# Fitting a minibinder to a helical surface of 1205_t:CDS:1

The surface this binder covers is a long, mostly helical stretch of 1205_t:CDS:1, a protein from Paraglomus brasilianum, where hydrophobic side chains mingle with arginines. The binder is a 64-residue miniprotein with two helices. All structures and effects described here come from a computer model's assessment of the interface, and none is measured.

Target sequence: MSQALQTISQETALVDNIPSLDISRTLTAIQTAITRLDTTTATMTNRIDALTTTMTNRIDALTDRIDNMDTRNLARVLNLRITAPDTTLEVISDTTGNVPQNYPETIAALRAMTRQNIDALLTFYRLQNTGTVENKRIRLAKHLGIRLS

Starting binder: MFEIYKLLRELEILVDELIDLFKNGDLSSKEDREKAKSLISEIAKKLEELEEAVDKEEKKESNN

Each round mutates the running best, the leading design at that point, and is compared with it.

## 1. F22L

Where does the F22L variant land relative to the running best? On par, by prediction. In the binder's first helix, F22 rests against target I30 and I34, whereas leucine meets target I48. One hydrophobic contact seems to serve as well as another, and F22 stays.

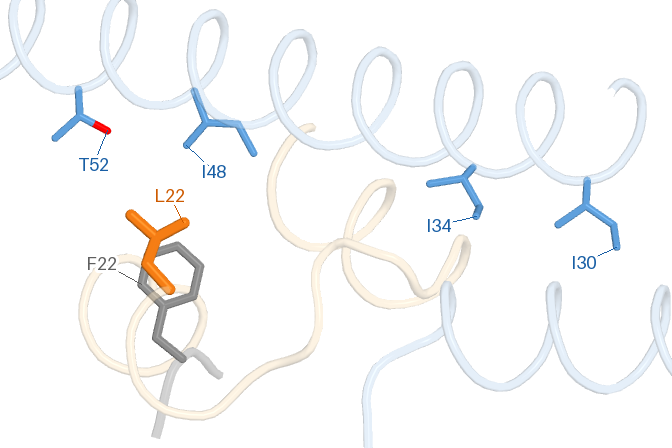
F22L near target I30, I34 and I48, with the old side chain gray, the new one orange and target residues blue. Throughout, dashed lines are the polar contacts of just the one model drawn; the text goes by what most predictions agree on, which may be fewer bonds.

## 2. R33K

Does R33K make this a better binder? No, it is predicted to be no different. Both long, positive side chains lie against target M44 from the binder's second helix, so the swap preserves the local chemistry. Binder I40 loses target M55 without evident cost. R33 stays.

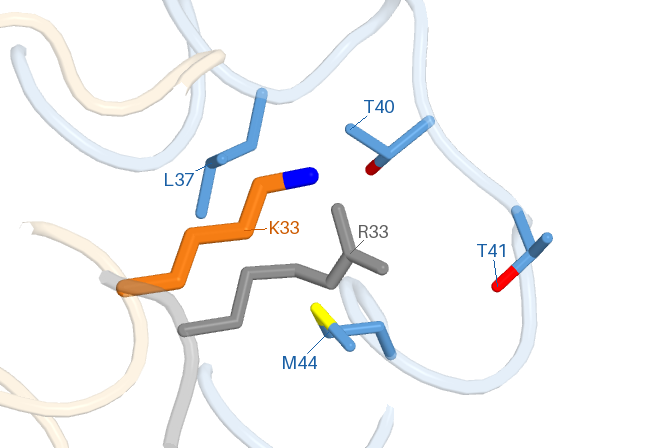
R33K beside target T41 and M44.

## 3. K37L

Does the binder hold the target better with K37L? Yes, the model predicts so. The second-helix lysine has no lasting target contact, but leucine settles against target I48. A nonpolar side chain probably suits this greasy neighbor better than a charged one. K37L is carried forward.

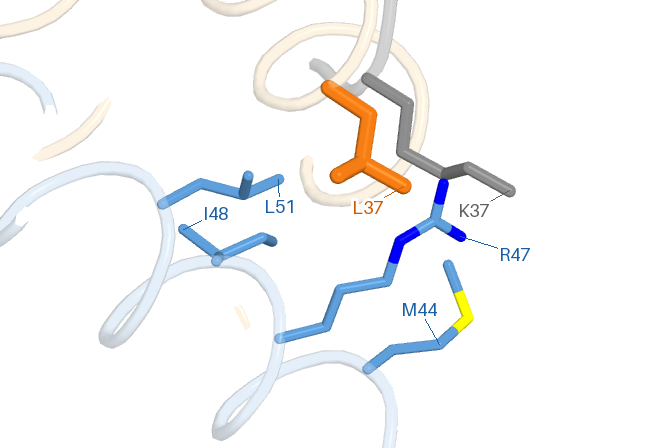
K37L near target M44, R47, I48 and L51.

## 4. V54S

Where does V54S fall against the running best? Below it, in the prediction. Valine, in the second helix, nestles among target L62, R65 and I66. Serine only grazes these and M69, suggesting that a small polar group leaves this largely hydrophobic patch underfilled. V54 stays.

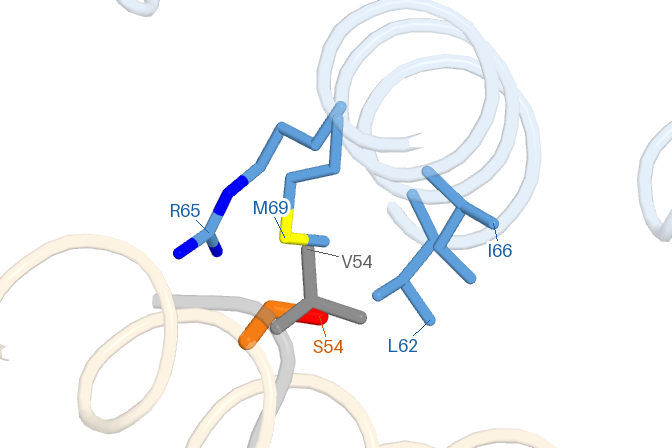
V54S among target L62, R65, I66 and M69, with the old binder overlaid on the new pose.

## 5. I4L+E58R

Does I4L+E58R improve the binder? No, it is predicted to be far worse, and the model cannot place it confidently. Beforehand, first-helix I4 touches target I66, while second-helix E58 forms a salt bridge with target R65 and leans on M69 and T95. Putting arginine opposite arginine is a plausible cause, but the two mutations are not separated. Both are dropped.

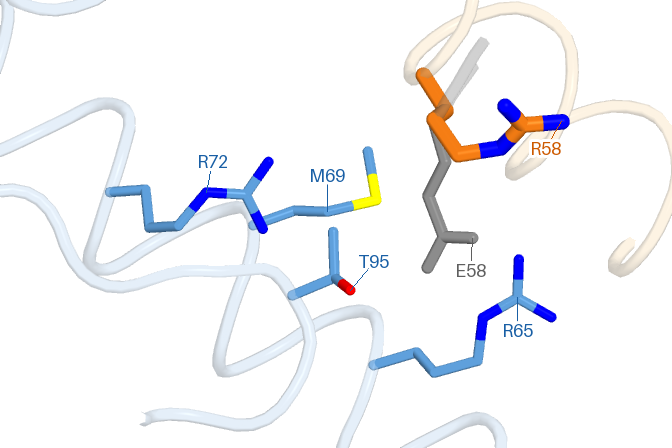
E58R near target R65, M69, R72 and T95.

## 6. E48D

Is the target bound better with E48D? No, predicted binding is about the same. The second-helix glutamate only brushes target R58, while the shorter aspartate forms a salt bridge with it. Binder F22 also gains target L37, but binder I4 and L8 lose target I66, and Y5 loses its hydrogen bond to target D70. Gains and losses may cancel. The running best is unchanged.

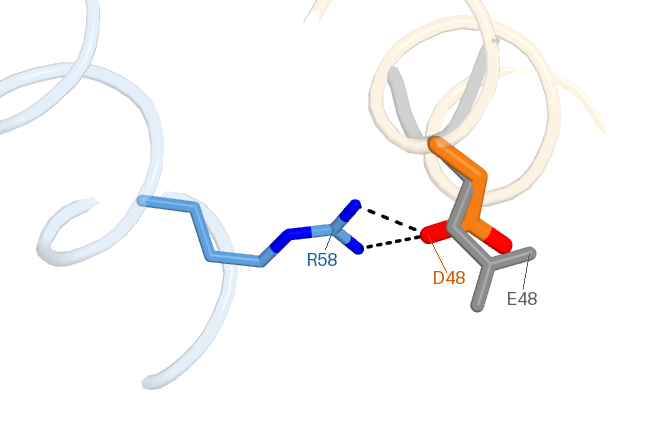
E48D beside target R58, with the old binder overlaid on the new pose.

## 7. E51Y

How does E51Y compare with the running best? It is predicted to land far below. Second-helix E51 pairs with target R58 and lies against L62. Tyrosine keeps L62 and reaches target I23, but gives up the salt bridge. The binder shifts, with I40 and L47 finding target I30 and I23 while contacts to target M44, M55 and I66 are lost. The new packing apparently cannot replace the charge pair and the old fit. E51 stays.

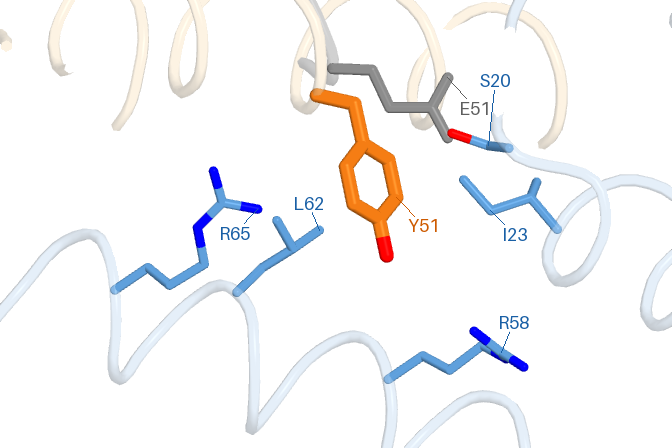
E51Y near target I23, R58, L62 and R65, with the old binder overlaid on the new pose.

## 8. I4V+S62R

Does I4V+S62R make a better binder? Yes, according to the prediction. Valine keeps the isoleucine's contact with target I66. At the end of the second helix, serine only skims target Y125, R126 and L127, whereas arginine lies against R126. The added reach may help, though neither mutation is tested alone. Both are carried forward.

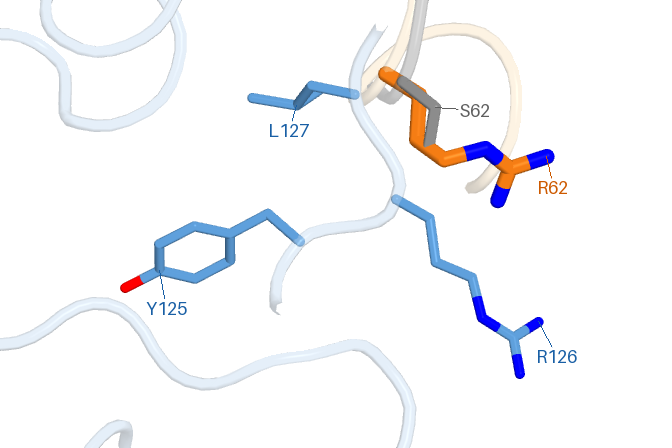
S62R beside target Y125, R126 and L127.

## 9. L47F

Does the binder grip the target better with L47F? No, the predicted grip is weaker. Leucine, midway along the second helix, fits against target M55, R58 and I59. Phenylalanine trades M55 for L62, and binder I40 loses M55 too. The rigid ring probably fits this spot less well than the branched chain. L47 stays.

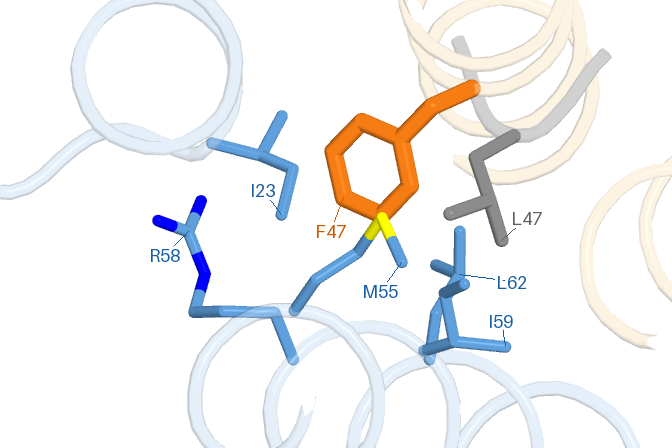
L47F near target M55, R58, I59 and L62.

## 10. E48D

Where does E48D land on the current running best? Above it, by prediction. As in round 6, aspartate turns a glancing contact with target R58 into a salt bridge. This time the first helix keeps its contacts, and binder L18 picks up target M55 as I40 lets go of it. The binder now contains I4V+S62R, so the mutation's value seems to depend on its background. E48D is carried forward.

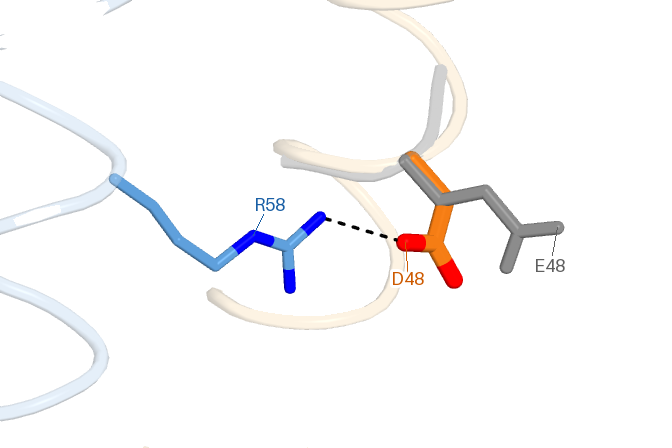
E48D beside target R58.

## 11. E61D

Does E61D give a better binder? No, the model predicts a worse one. Near the end of the second helix, either acid forms salt bridges with target R72 and R76. With aspartate, however, binder L18, F22 and R62 lose target M55, I48 and L127, respectively. The shorter side chain may keep its partners only by nudging the rest of the binder out of place. E61 stays.

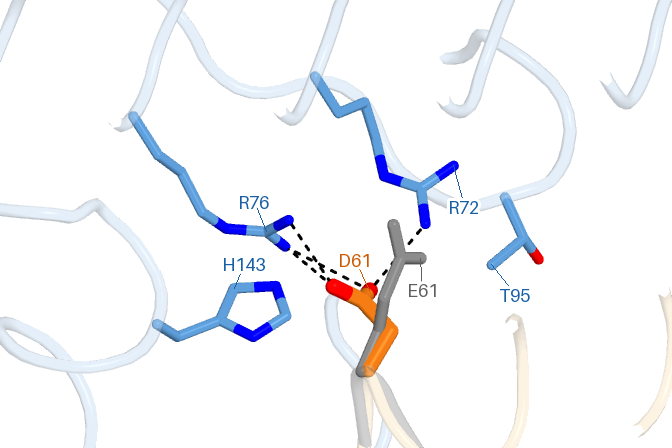
E61D near target R72, R76 and H143, with the old binder overlaid on the new pose.

## 12. E58W

Is binding better with E58W? No, it is predicted to be much worse. Tryptophan keeps the glutamate's contact with target T95 but loses M69 and the salt bridge to R65. Binder R62 comes away from target R126 and L127, and I40 replaces L18 on target M55. Together with round 5, this suggests that position 58 needs its negative charge, though bulk may matter too. E58 stays.

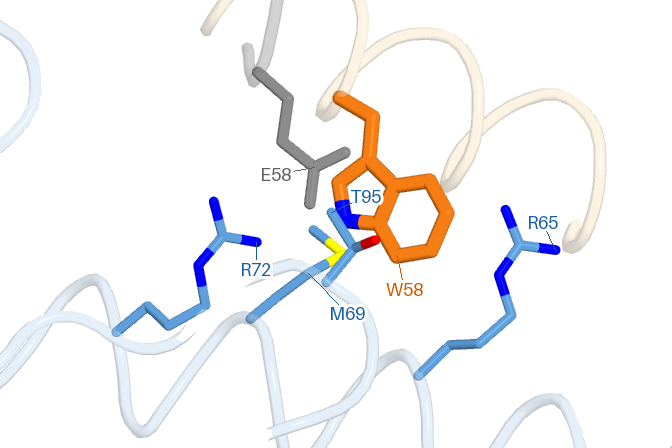
E58W near target R65, M69, R72 and T95.

## 13. A44D

Where does A44D stand relative to the running best? The prediction puts it ahead. The second-helix alanine hardly reaches target R58, while aspartate forms a salt bridge with it, joining binder D48 and E51 around that arginine. E51 also gains a bridge to target R65. Closer charge matching is the likely benefit, and A44D is carried forward.

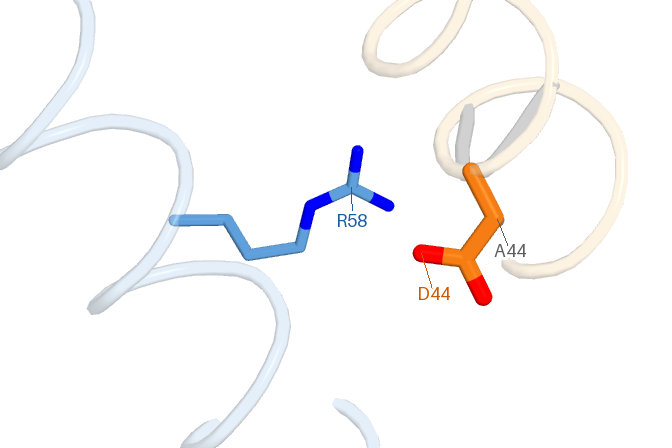
A44D beside target R58, with the old binder overlaid on the new pose.

## 14. L8Q

Does L8Q improve the binder? Yes, it is predicted to. The first-helix leucine sits against target I66, whereas glutamine only brushes T63 and I66. Binder V54 meanwhile gains contact with target L62. The helices may settle a little differently, but the contacts do not clearly explain the gain. L8Q is carried forward.

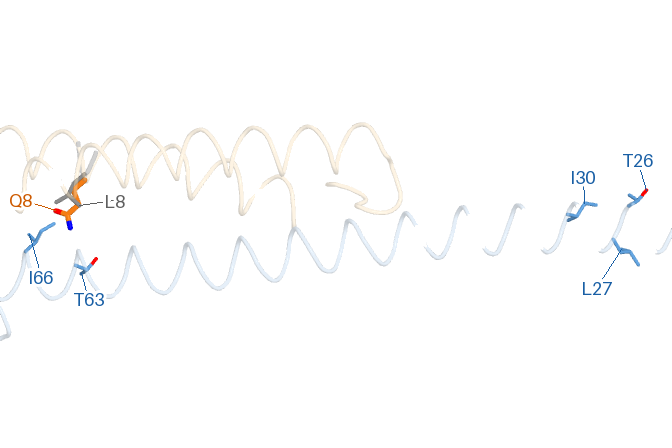
L8Q near target T63 and I66.

## 15. L18I

Does the binder bind better with L18I? No, the model expects about the same. First-helix L18 touches target M55, and isoleucine, which branches closer to the backbone, makes no stable target contact. That contact appears dispensable. L18 stays.

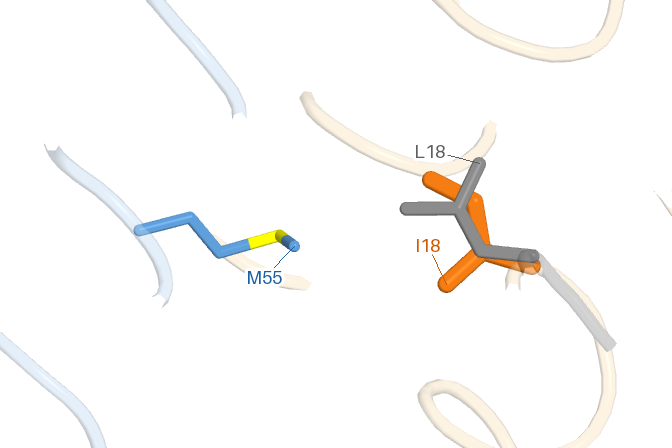
L18I near target M55.

## 16. E61Q

Where does E61Q rank against the running best? Lower, by prediction. Glutamate forms salt bridges with target R72 and R76, lies against R76, and makes a backbone hydrogen bond with H143. Glutamine, equally long but neutral, offers only hydrogen bonds to target R72 and N73. With round 11, this implies that both charge and length count here. E61 stays.

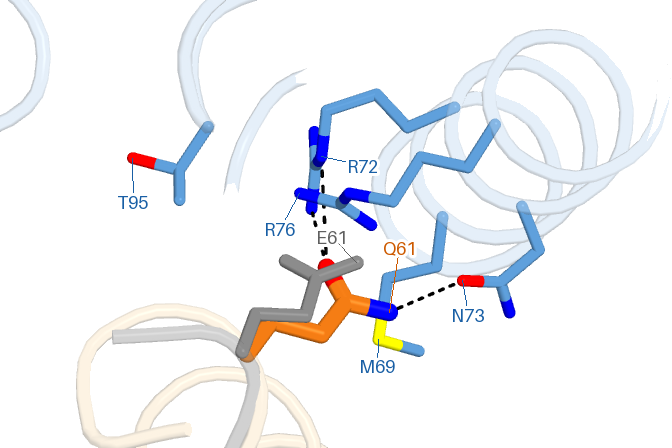
E61Q near target R72, N73 and R76.

## 17. L37M

Does L37M make the binder better? No, the prediction shows little difference. Methionine keeps the leucine's contact with target I48 and extends to R47 and L51. Covering I48 with a hydrophobic side chain seems to be enough. L37 stays.

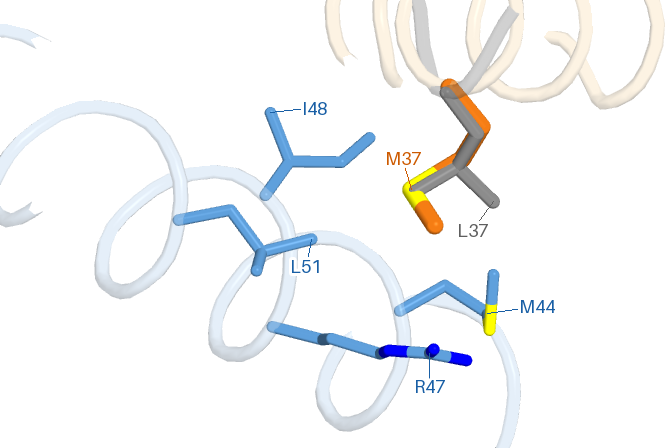
L37M near target R47, I48 and L51.

## 18. L50A

Is the target held better with L50A? No, the predicted hold is about the same. Second-helix L50 touches target L62 and I66. Alanine keeps only L62, and binder E51 loses its own contact with that residue. Bulk appears to matter little at this position. L50 stays.

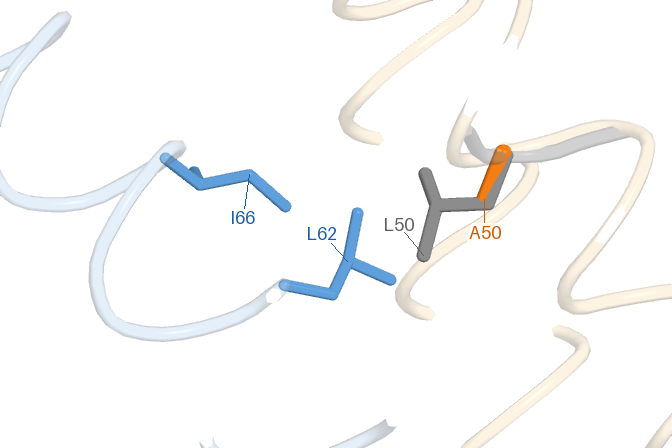
L50A beside target L62 and I66.

## The resulting design

The overall best is the design from round 14, carrying I4V+L8Q+K37L+A44D+E48D+S62R. It is predicted to be far better than the starting binder, and its interface is modelled with confidence.

Final binder: MFEVYKLQRELEILVDELIDLFKNGDLSSKEDREKALSLISEIDKKLDELEEAVDKEEKKERNN

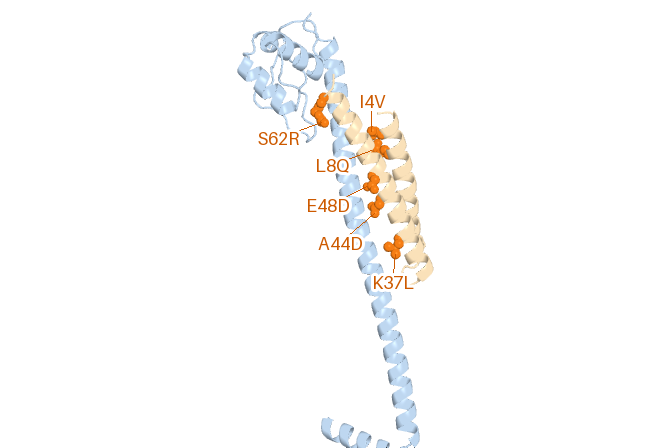
The final complex, with the target pale blue, the binder pale orange and side chains that differ from the start as orange spheres.

## What this target wants

The predictions favor a second helix that matches the target's arginines with acids. Binder D44, D48 and E51 surround target R58, binder D55 and E58 pair with R65, and binder E61 spans R72 and R76. Aspartate suits positions 44 and 48, though its benefit at 48 depends on the background, while 61 favors glutamate.

Along the target's hydrophobic strip, the predictions favor nonpolar side chains of moderate size: leucine or methionine at binder position 37 for target I48, leucine at 47 for target I59, and valine at 54 for target L62, I66 and M69. Positions 18, 22, 33 and 50 tolerate the substitutions tried, and 8 does better with glutamine than leucine. V4 and R62 help as a pair, with their separate shares unknown.

The changes to avoid, on these predictions, are swapping the acids at 51 or 58 for aromatics, shortening or neutralizing E61, putting phenylalanine at 47 and putting serine at 54. A positive charge at 58, facing target R65, is also suspect.